# Minibinder variants against GDP-mannose pyrophosphatase

A tryptophan carried on a loop marks this site on GDP-mannose pyrophosphatase from Hyphomicrobiales. Phenylalanines and aliphatic side chains surround it, with charged residues nearby.

Target sequence: MKRTQYPLRTPWFSVRADDCVTGSNVEIASYYTLEFPDFVHVLATSGDDVVLVRQYRHAYKGLSLELPGGIMDAGESDPVAAAARELEEETGYGQGLWKHVMALSVDPARQANKLHFVRAEDVVTGAARPEATEDIETVLVSRDEALRLARTGGIVNAGHAAFVLIGLGA

Starting minibinder, 65 residues: SSAKEKLKKAKTLEERLMVLQEALEENIPSKKQRIEIMLAVASRYLGGEEKLIEAIEEIIEYLEQ

The two are predicted to dock like this:
Amino acid sequence: MKRTQYPLRTPWFSVRADDCVTGSNVEIASYYTLEFPDFVHVLATSGDDVVLVRQYRHAYKGLSLELPGGIMDAGESDPVAAAARELEEETGYGQGLWKHVMALSVDPARQANKLHFVRAEDVVTGAARPEATEDIETVLVSRDEALRLARTGGIVNAGHAAFVLIGLGA
Amino acid sequence: SSAKEKLKKAKTLEERLMVLQEALEENIPSKKQRIEIMLAVASRYLGGEEKLIEAIEEIIEYLEQ
């Protein structure tokens, strides 16, 4: 027998608790699931150039080379539009040919949200700079270098490395 | 008043998370990083409410160094 409750609800996330009771009415420990907003990441290319970002990550205590992307805002229902917004905000790149490639889970045992992989080909820069919060550097690498980085730990976020391999490899 | 002082007055987890959000906004310019920190802290609830409270306190202590 299963019961579902929400021990925590916030503007940023919720925690769902699923309780099980045995046939002798002994409670088994609650199973917790994190309910986060969906994430988007974009593999953006212009010819042989792959558009990455580099930024300092406090938890990692170092520079991290990443795909552009972020969290879908409240009211956004289209992951492609969200990815385009994130790409433009972080790098100034836009336009091009856009496709939703797949939705995966970050951790299906613990998180209910989706991670949307979005592909953007033939993107161009509008010369616009990211806003005054520029802690993000645009980095262009070749397709071969992006693949090498993903295979050798140069892209430390597992989901980003996976999408580089999926989107550019075979 | 400081985030540590506000945290002492907080009565609920929700209030503690609001204090954390305000401290992140004051100290971390990147919206992307602020949200990612908030979600990483949220993961500590998997070890129970006390673990989440400890994580909030640790991050605020770090931010106010």

All structures and effects on binding described here are computed, and none is measured. Each round tests one mutation on the incumbent, the best design so far, which initially meets the target mainly through helices 2 and 3.

## Helix 3 and the loop before it

Round 1 tests Ser30→Asp in the binder's loop, where serine only grazes target Gln55 and Asp135. The mutation is predicted to be a loss for binding. The variant has no reliable bound structure, but repulsion from target Asp135 is a plausible cause.

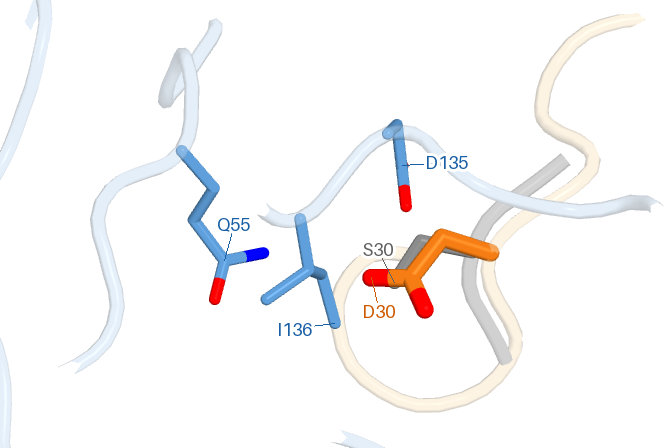
Ser30→Asp overlaid on the incumbent's pose near target Gln55, Asp135 and Ile136, with the old side chain gray, the new one orange and target residues blue. Throughout, dashed lines are the polar contacts of just the one model drawn; the text counts only contacts that most of the models share.

Round 2 introduces Ala42→Arg in helix 3, where alanine rests against target Phe13 and Phe36. In the prediction, it appears highly detrimental to binding. The complex cannot be placed with confidence, and a long, charged side chain probably fits poorly against these rings.

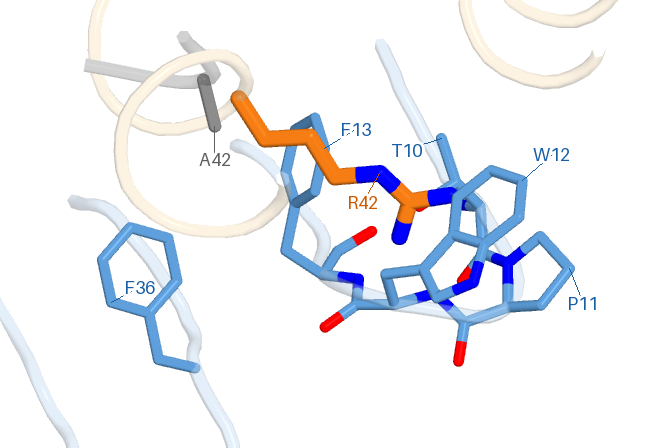
Ala42→Arg overlaid on the incumbent's pose, with target Trp12, Phe13 and Phe36.

In round 3, Leu39→Asp replaces a leucine nestled among target Phe13, Phe36 and Phe39. The variant's modelled grip on the target loosens greatly. Its position is uncertain, but aspartate would give up nonpolar contact and put a charge among rings that cannot replace its surrounding water.

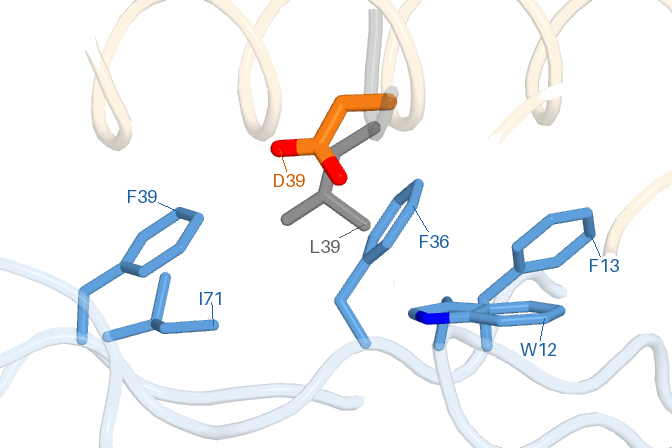
Leu39→Asp among target Trp12, Phe13, Phe36, Phe39 and Ile71.

Round 4 makes Tyr45→Val, farther along helix 3, where tyrosine spans target Pro7, Leu8, Val15 and Tyr32. Once valine is in the sequence, affinity is expected to be lower. No dependable arrangement emerges, and valine is presumably too short to cover the same patch.

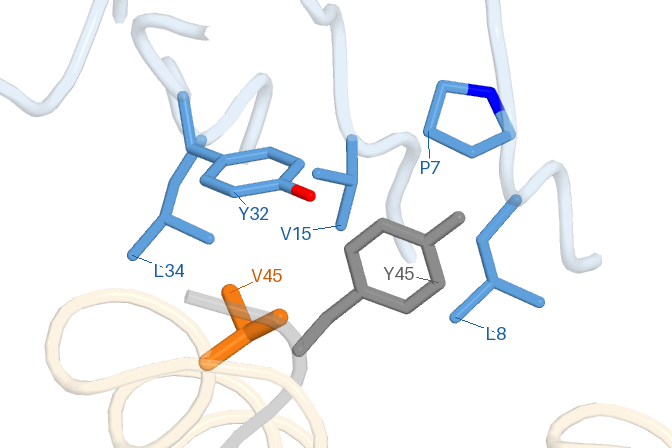
Tyr45→Val beside target Pro7, Leu8, Val15 and Tyr32.

Round 5 tests Lys32→Tyr near the start of the helix, where lysine forms salt bridges with target Glu66 and Glu90 while lying close to the like-charged Arg57. As a result of the mutation, much of the predicted affinity is lost. The new contacts are unresolved, though a neutral ring could not maintain those salt bridges.

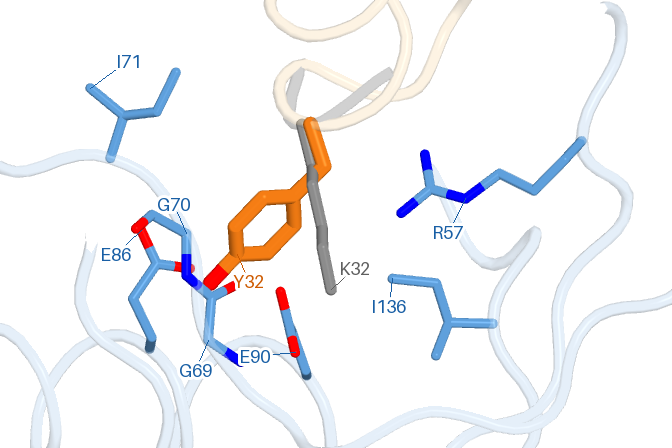
Lys32→Tyr overlaid on the incumbent's pose, with target Arg57, Gly69, Glu86 and Glu90.

Round 6 places Ala42→Met at the alanine's contact with target Phe13 and Phe36. The calculation reads this as a large loss for binding and yields no trustworthy complex. Methionine is nonpolar and flexible, so its size is the likely difficulty.

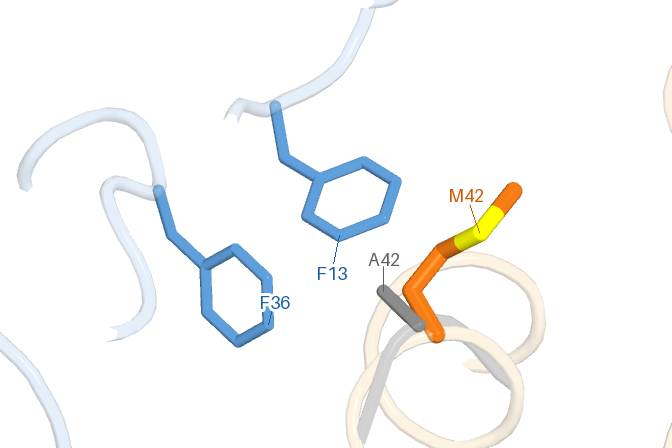
Ala42→Met facing target Phe13 and Phe36.

Round 7, Ala42→His, exchanges the same methyl group, against the same two target phenylalanines, for a ring. The mutation appears strongly detrimental to modelled binding. The bound geometry is uncertain; histidine can stack on aromatic residues, but it seems to lack the room here.

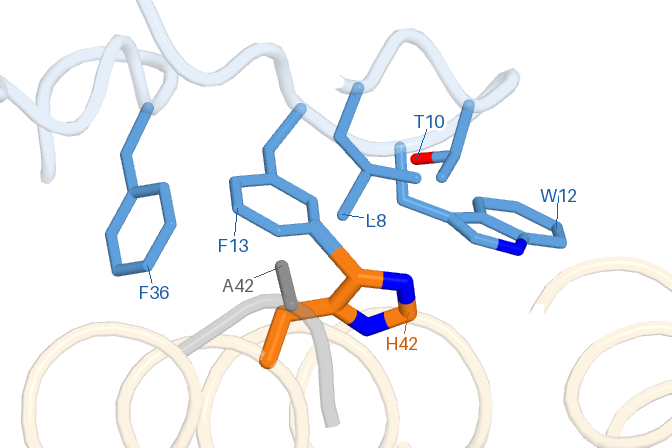
Ala42→His with target Thr10, Trp12, Phe13 and Phe36.

In round 8, Ala42→Leu presents a branched hydrocarbon to target Phe13 and Phe36. The variant's predicted grip loosens sharply, and no convincing placement is found. Leucine ordinarily suits phenylalanine neighbors, which suggests that the helix lies too close to admit it.

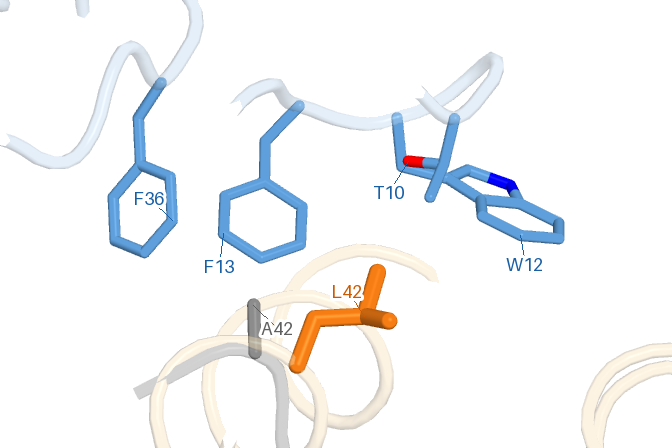
Ala42→Leu with target Thr10, Trp12, Phe13 and Phe36.

Round 9, Lys32→Glu, reverses the charge of the binder residue paired with target Glu66 and Glu90. With glutamate in the sequence, computed affinity is far lower, and the structure is again unreliable. Together with the tyrosine variant, this suggests that pairing with the target's acids matters more than relieving repulsion from its Arg57. The starting design remains the incumbent.

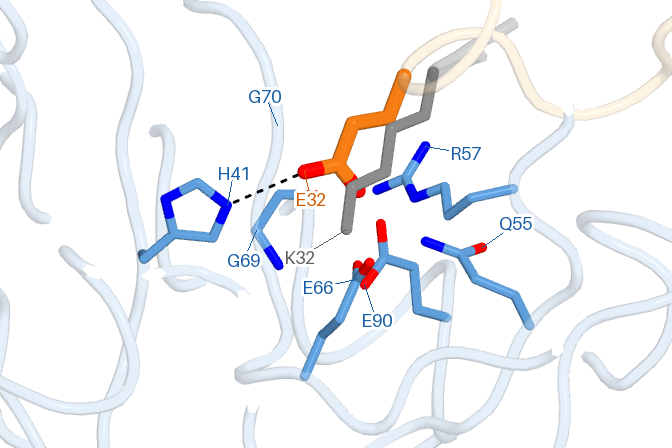
Lys32→Glu near target Arg57, Glu66, Gly69 and Glu90.

Round 10 tests Ile35→Arg, one turn along the helix, where isoleucine leans on target Ile71. As a result of the mutation, considerable predicted affinity is gained, and this variant becomes the incumbent. Arginine keeps the contact with target Ile71, donates hydrogen bonds to the backbone of Ile71 and Met72, and forms a salt bridge with Asp73. Its aliphatic stem probably stands in for isoleucine while its charged tip reaches polar partners that a hydrocarbon cannot use.

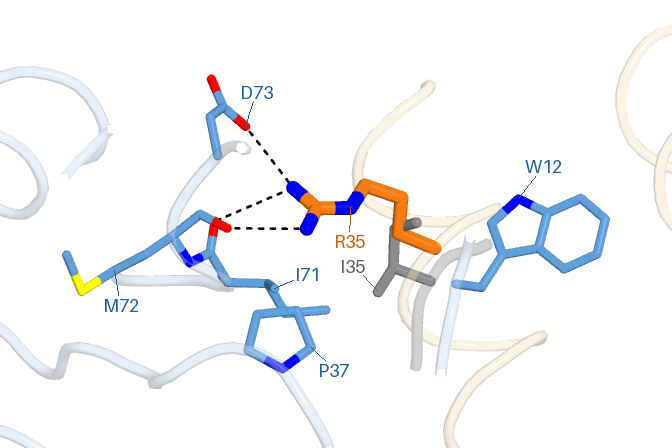
Ile35→Arg beside target Ile71, Met72 and Asp73.

## Around the target's aromatic patch

Round 11 introduces Ser43→Gln in helix 3, where serine makes only glancing contact with target Leu34. The prediction treats this as a non-event for binding, and the incumbent stands. Glutamine lies against target Leu34 and hydrogen-bonds to Gln111, while binder Met38 gains contact with target Phe13. The cost of ordering and desolvating a flexible polar side chain may offset these additions.

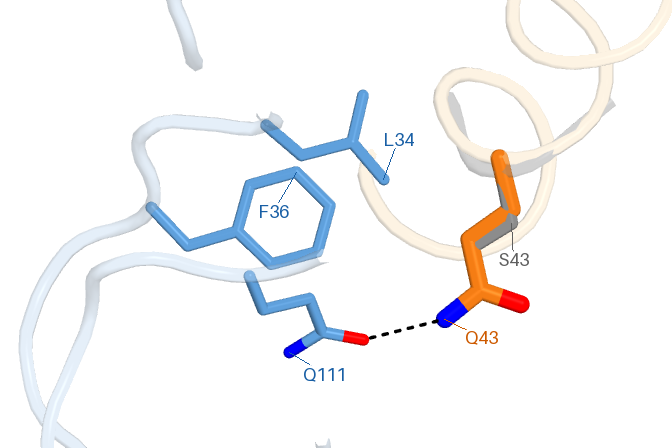
Ser43→Gln with target Leu34, Phe36 and Gln111.

Round 12 makes Gln21→His in helix 2, where glutamine lies against target Trp12. The mutation appears beneficial to predicted binding and joins Arg35 in the incumbent. Histidine retains the tryptophan contact, and binder Leu39 now touches that residue too. A flat, less flexible side chain may sit better on the indole ring and help it settle between the binder's helices.

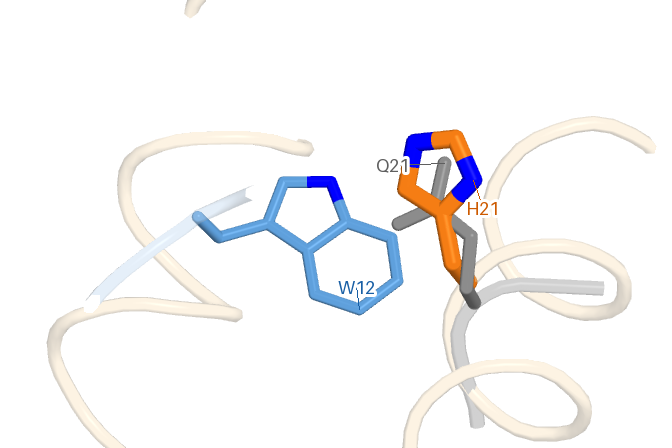
Gln21→His against target Trp12.

Round 13 repeats Ser43→Gln on the new incumbent, whose serine still just brushes target Leu34. The modelled grip neither tightens nor loosens appreciably, so serine stays. Glutamine again hydrogen-bonds to target Gln111, a bond that may be worth little more than those both groups could make with water.

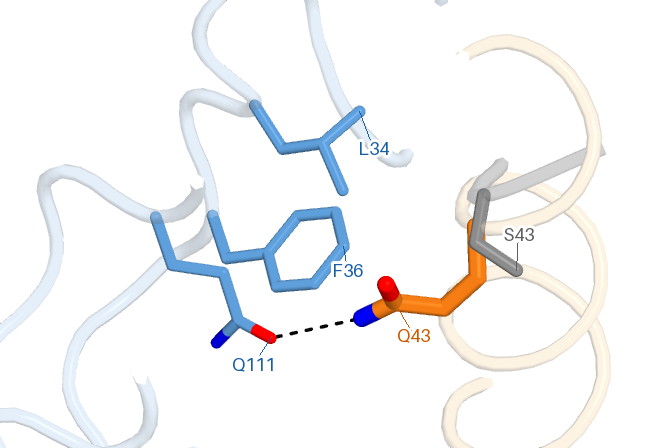
Ser43→Gln in the His21 background, with target Leu34, Phe36 and Gln111.

Round 14, Ala42→Val, adds two methyl groups to the side chain abutting target Phe13 and Phe36. Once valine is present, affinity is expected to be much lower, and no credible complex results. Valine is less suited to helices than alanine, but crowding is the simpler inference, since it also accounts for arginine, methionine, histidine and leucine.

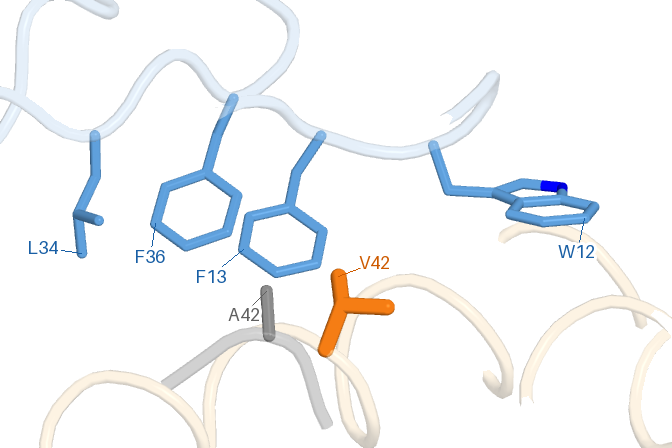
Ala42→Val with target Trp12, Phe13, Leu34 and Phe36.

Round 15 tests Met38→Val in helix 3, where methionine rests on target Trp12. As a result, computed affinity toward the target is lost, and methionine is retained. Valine touches target Trp12 and Phe13, and binder Tyr62 meets target His58, but binder Leu39 loses contact with the tryptophan. The longer, pliable methionine may mold to the ring better than a short, branched residue can.

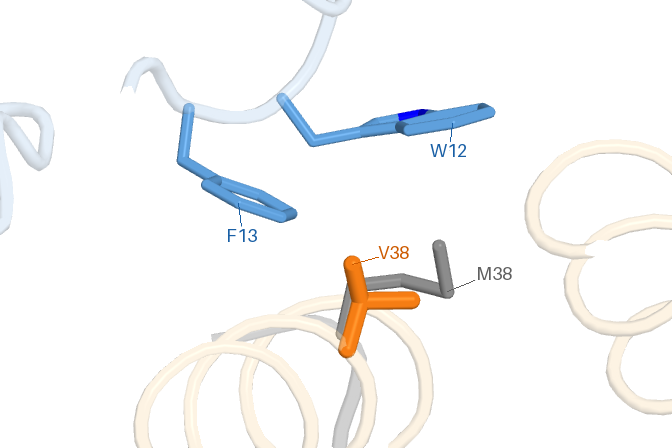
Met38→Val beside target Trp12 and Phe13.

## The two ends of helix 3

Round 16 introduces Gly47→Asp at the C-terminal end of the helix, where glycine has no persistent contact with the target. The mutation is predicted to be a gain for binding and is carried forward with His21 and Arg35. Aspartate makes no lasting contact either, and binder Leu13 loses its contact with target Leu8, so the contacts do not explain the result. One possibility is that replacing glycine steadies the local backbone.

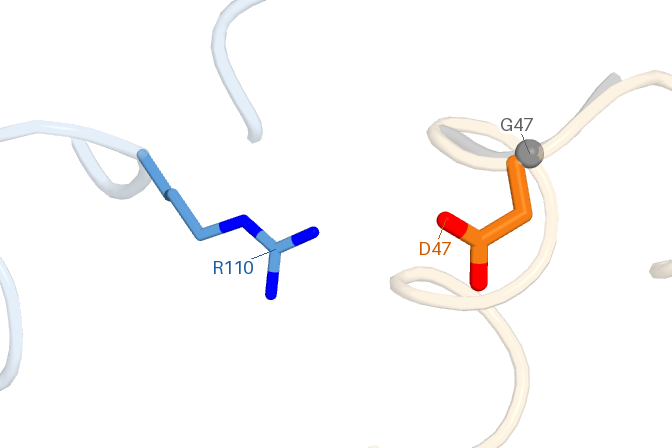
Gly47→Asp with target Arg110.

Round 17 makes Lys31→Arg at the opposite end of the helix, where lysine scarcely reaches target Asp73. The mutation appears inconsequential for modelled binding and is not kept. Arginine forms a salt bridge with target Asp73 but also approaches target Arg85, so attraction and repulsion may cancel. Binder Arg35 also already offers that aspartate a partner.

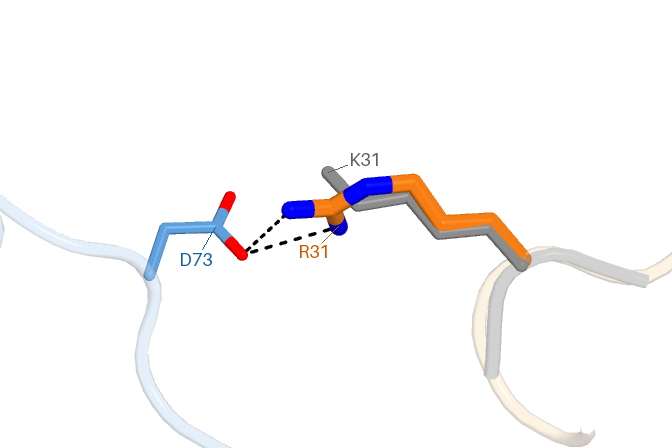
Lys31→Arg near target Asp73.

Round 18 tests Asp47→Ser, removing a binder charge that has no consistent partner on the target. The predicted grip is neither notably tighter nor looser, and aspartate stays. Serine likewise forms no stable contact, while binder Leu13 regains target Leu8. The earlier gain at this position therefore seems to owe more to replacing glycine than to adding negative charge.

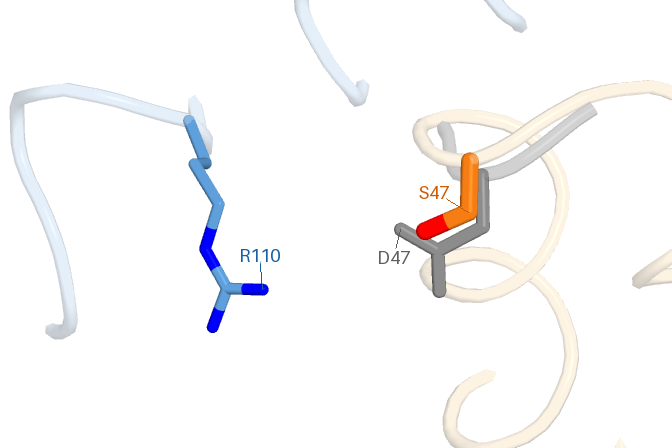
Asp47→Ser with target Arg110.

## The whole interface

The best design of the series carries Gln21→His + Ile35→Arg + Gly47→Asp. It ranks far above the start in predicted binding, and its interface is modelled with confidence.

Its sequence: SSAKEKLKKAKTLEERLMVLHEALEENIPSKKQRREIMLAVASRYLDGEEKLIEAIEEIIEYLEQ

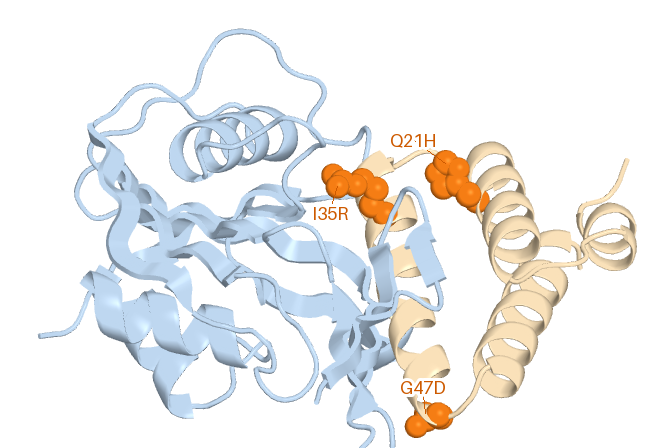
The whole complex, with the target pale blue, the binder pale orange and the side chains of Gln21→His + Ile35→Arg + Gly47→Asp as orange spheres.

The predictions favor a helix that lies close against the target's aromatic patch. At its center, binder position 42 calls for alanine against target Phe13 and Phe36, and position 39 for a nonpolar residue such as leucine. Around target Trp12, methionine is preferred to valine at binder position 38, and histidine to glutamine at 21. At binder position 45, a broad tyrosine ring suits target Pro7, Val15 and Tyr32. Binder Glu14, Leu17, Met18, Glu36 and Leu46 also make contacts, but their importance is untested.

Beside this patch, the predictions favor positive charges with specific partners. Binder Lys32 pairs with target Glu90 and hydrogen-bonds to the backbone of Gly69, while binder Arg35 engages target Asp73 and the adjacent backbone. At binder position 47, aspartate is preferred to glycine, with serine about as good.

The changes to avoid in the binder, on this computed evidence, are added bulk at 42, acidic residues at 30 or 39, loss of the positive charge at 32, and shortening to valine at 38 or 45. Extra polar contacts from positions 31 and 43 bring no clear predicted benefit.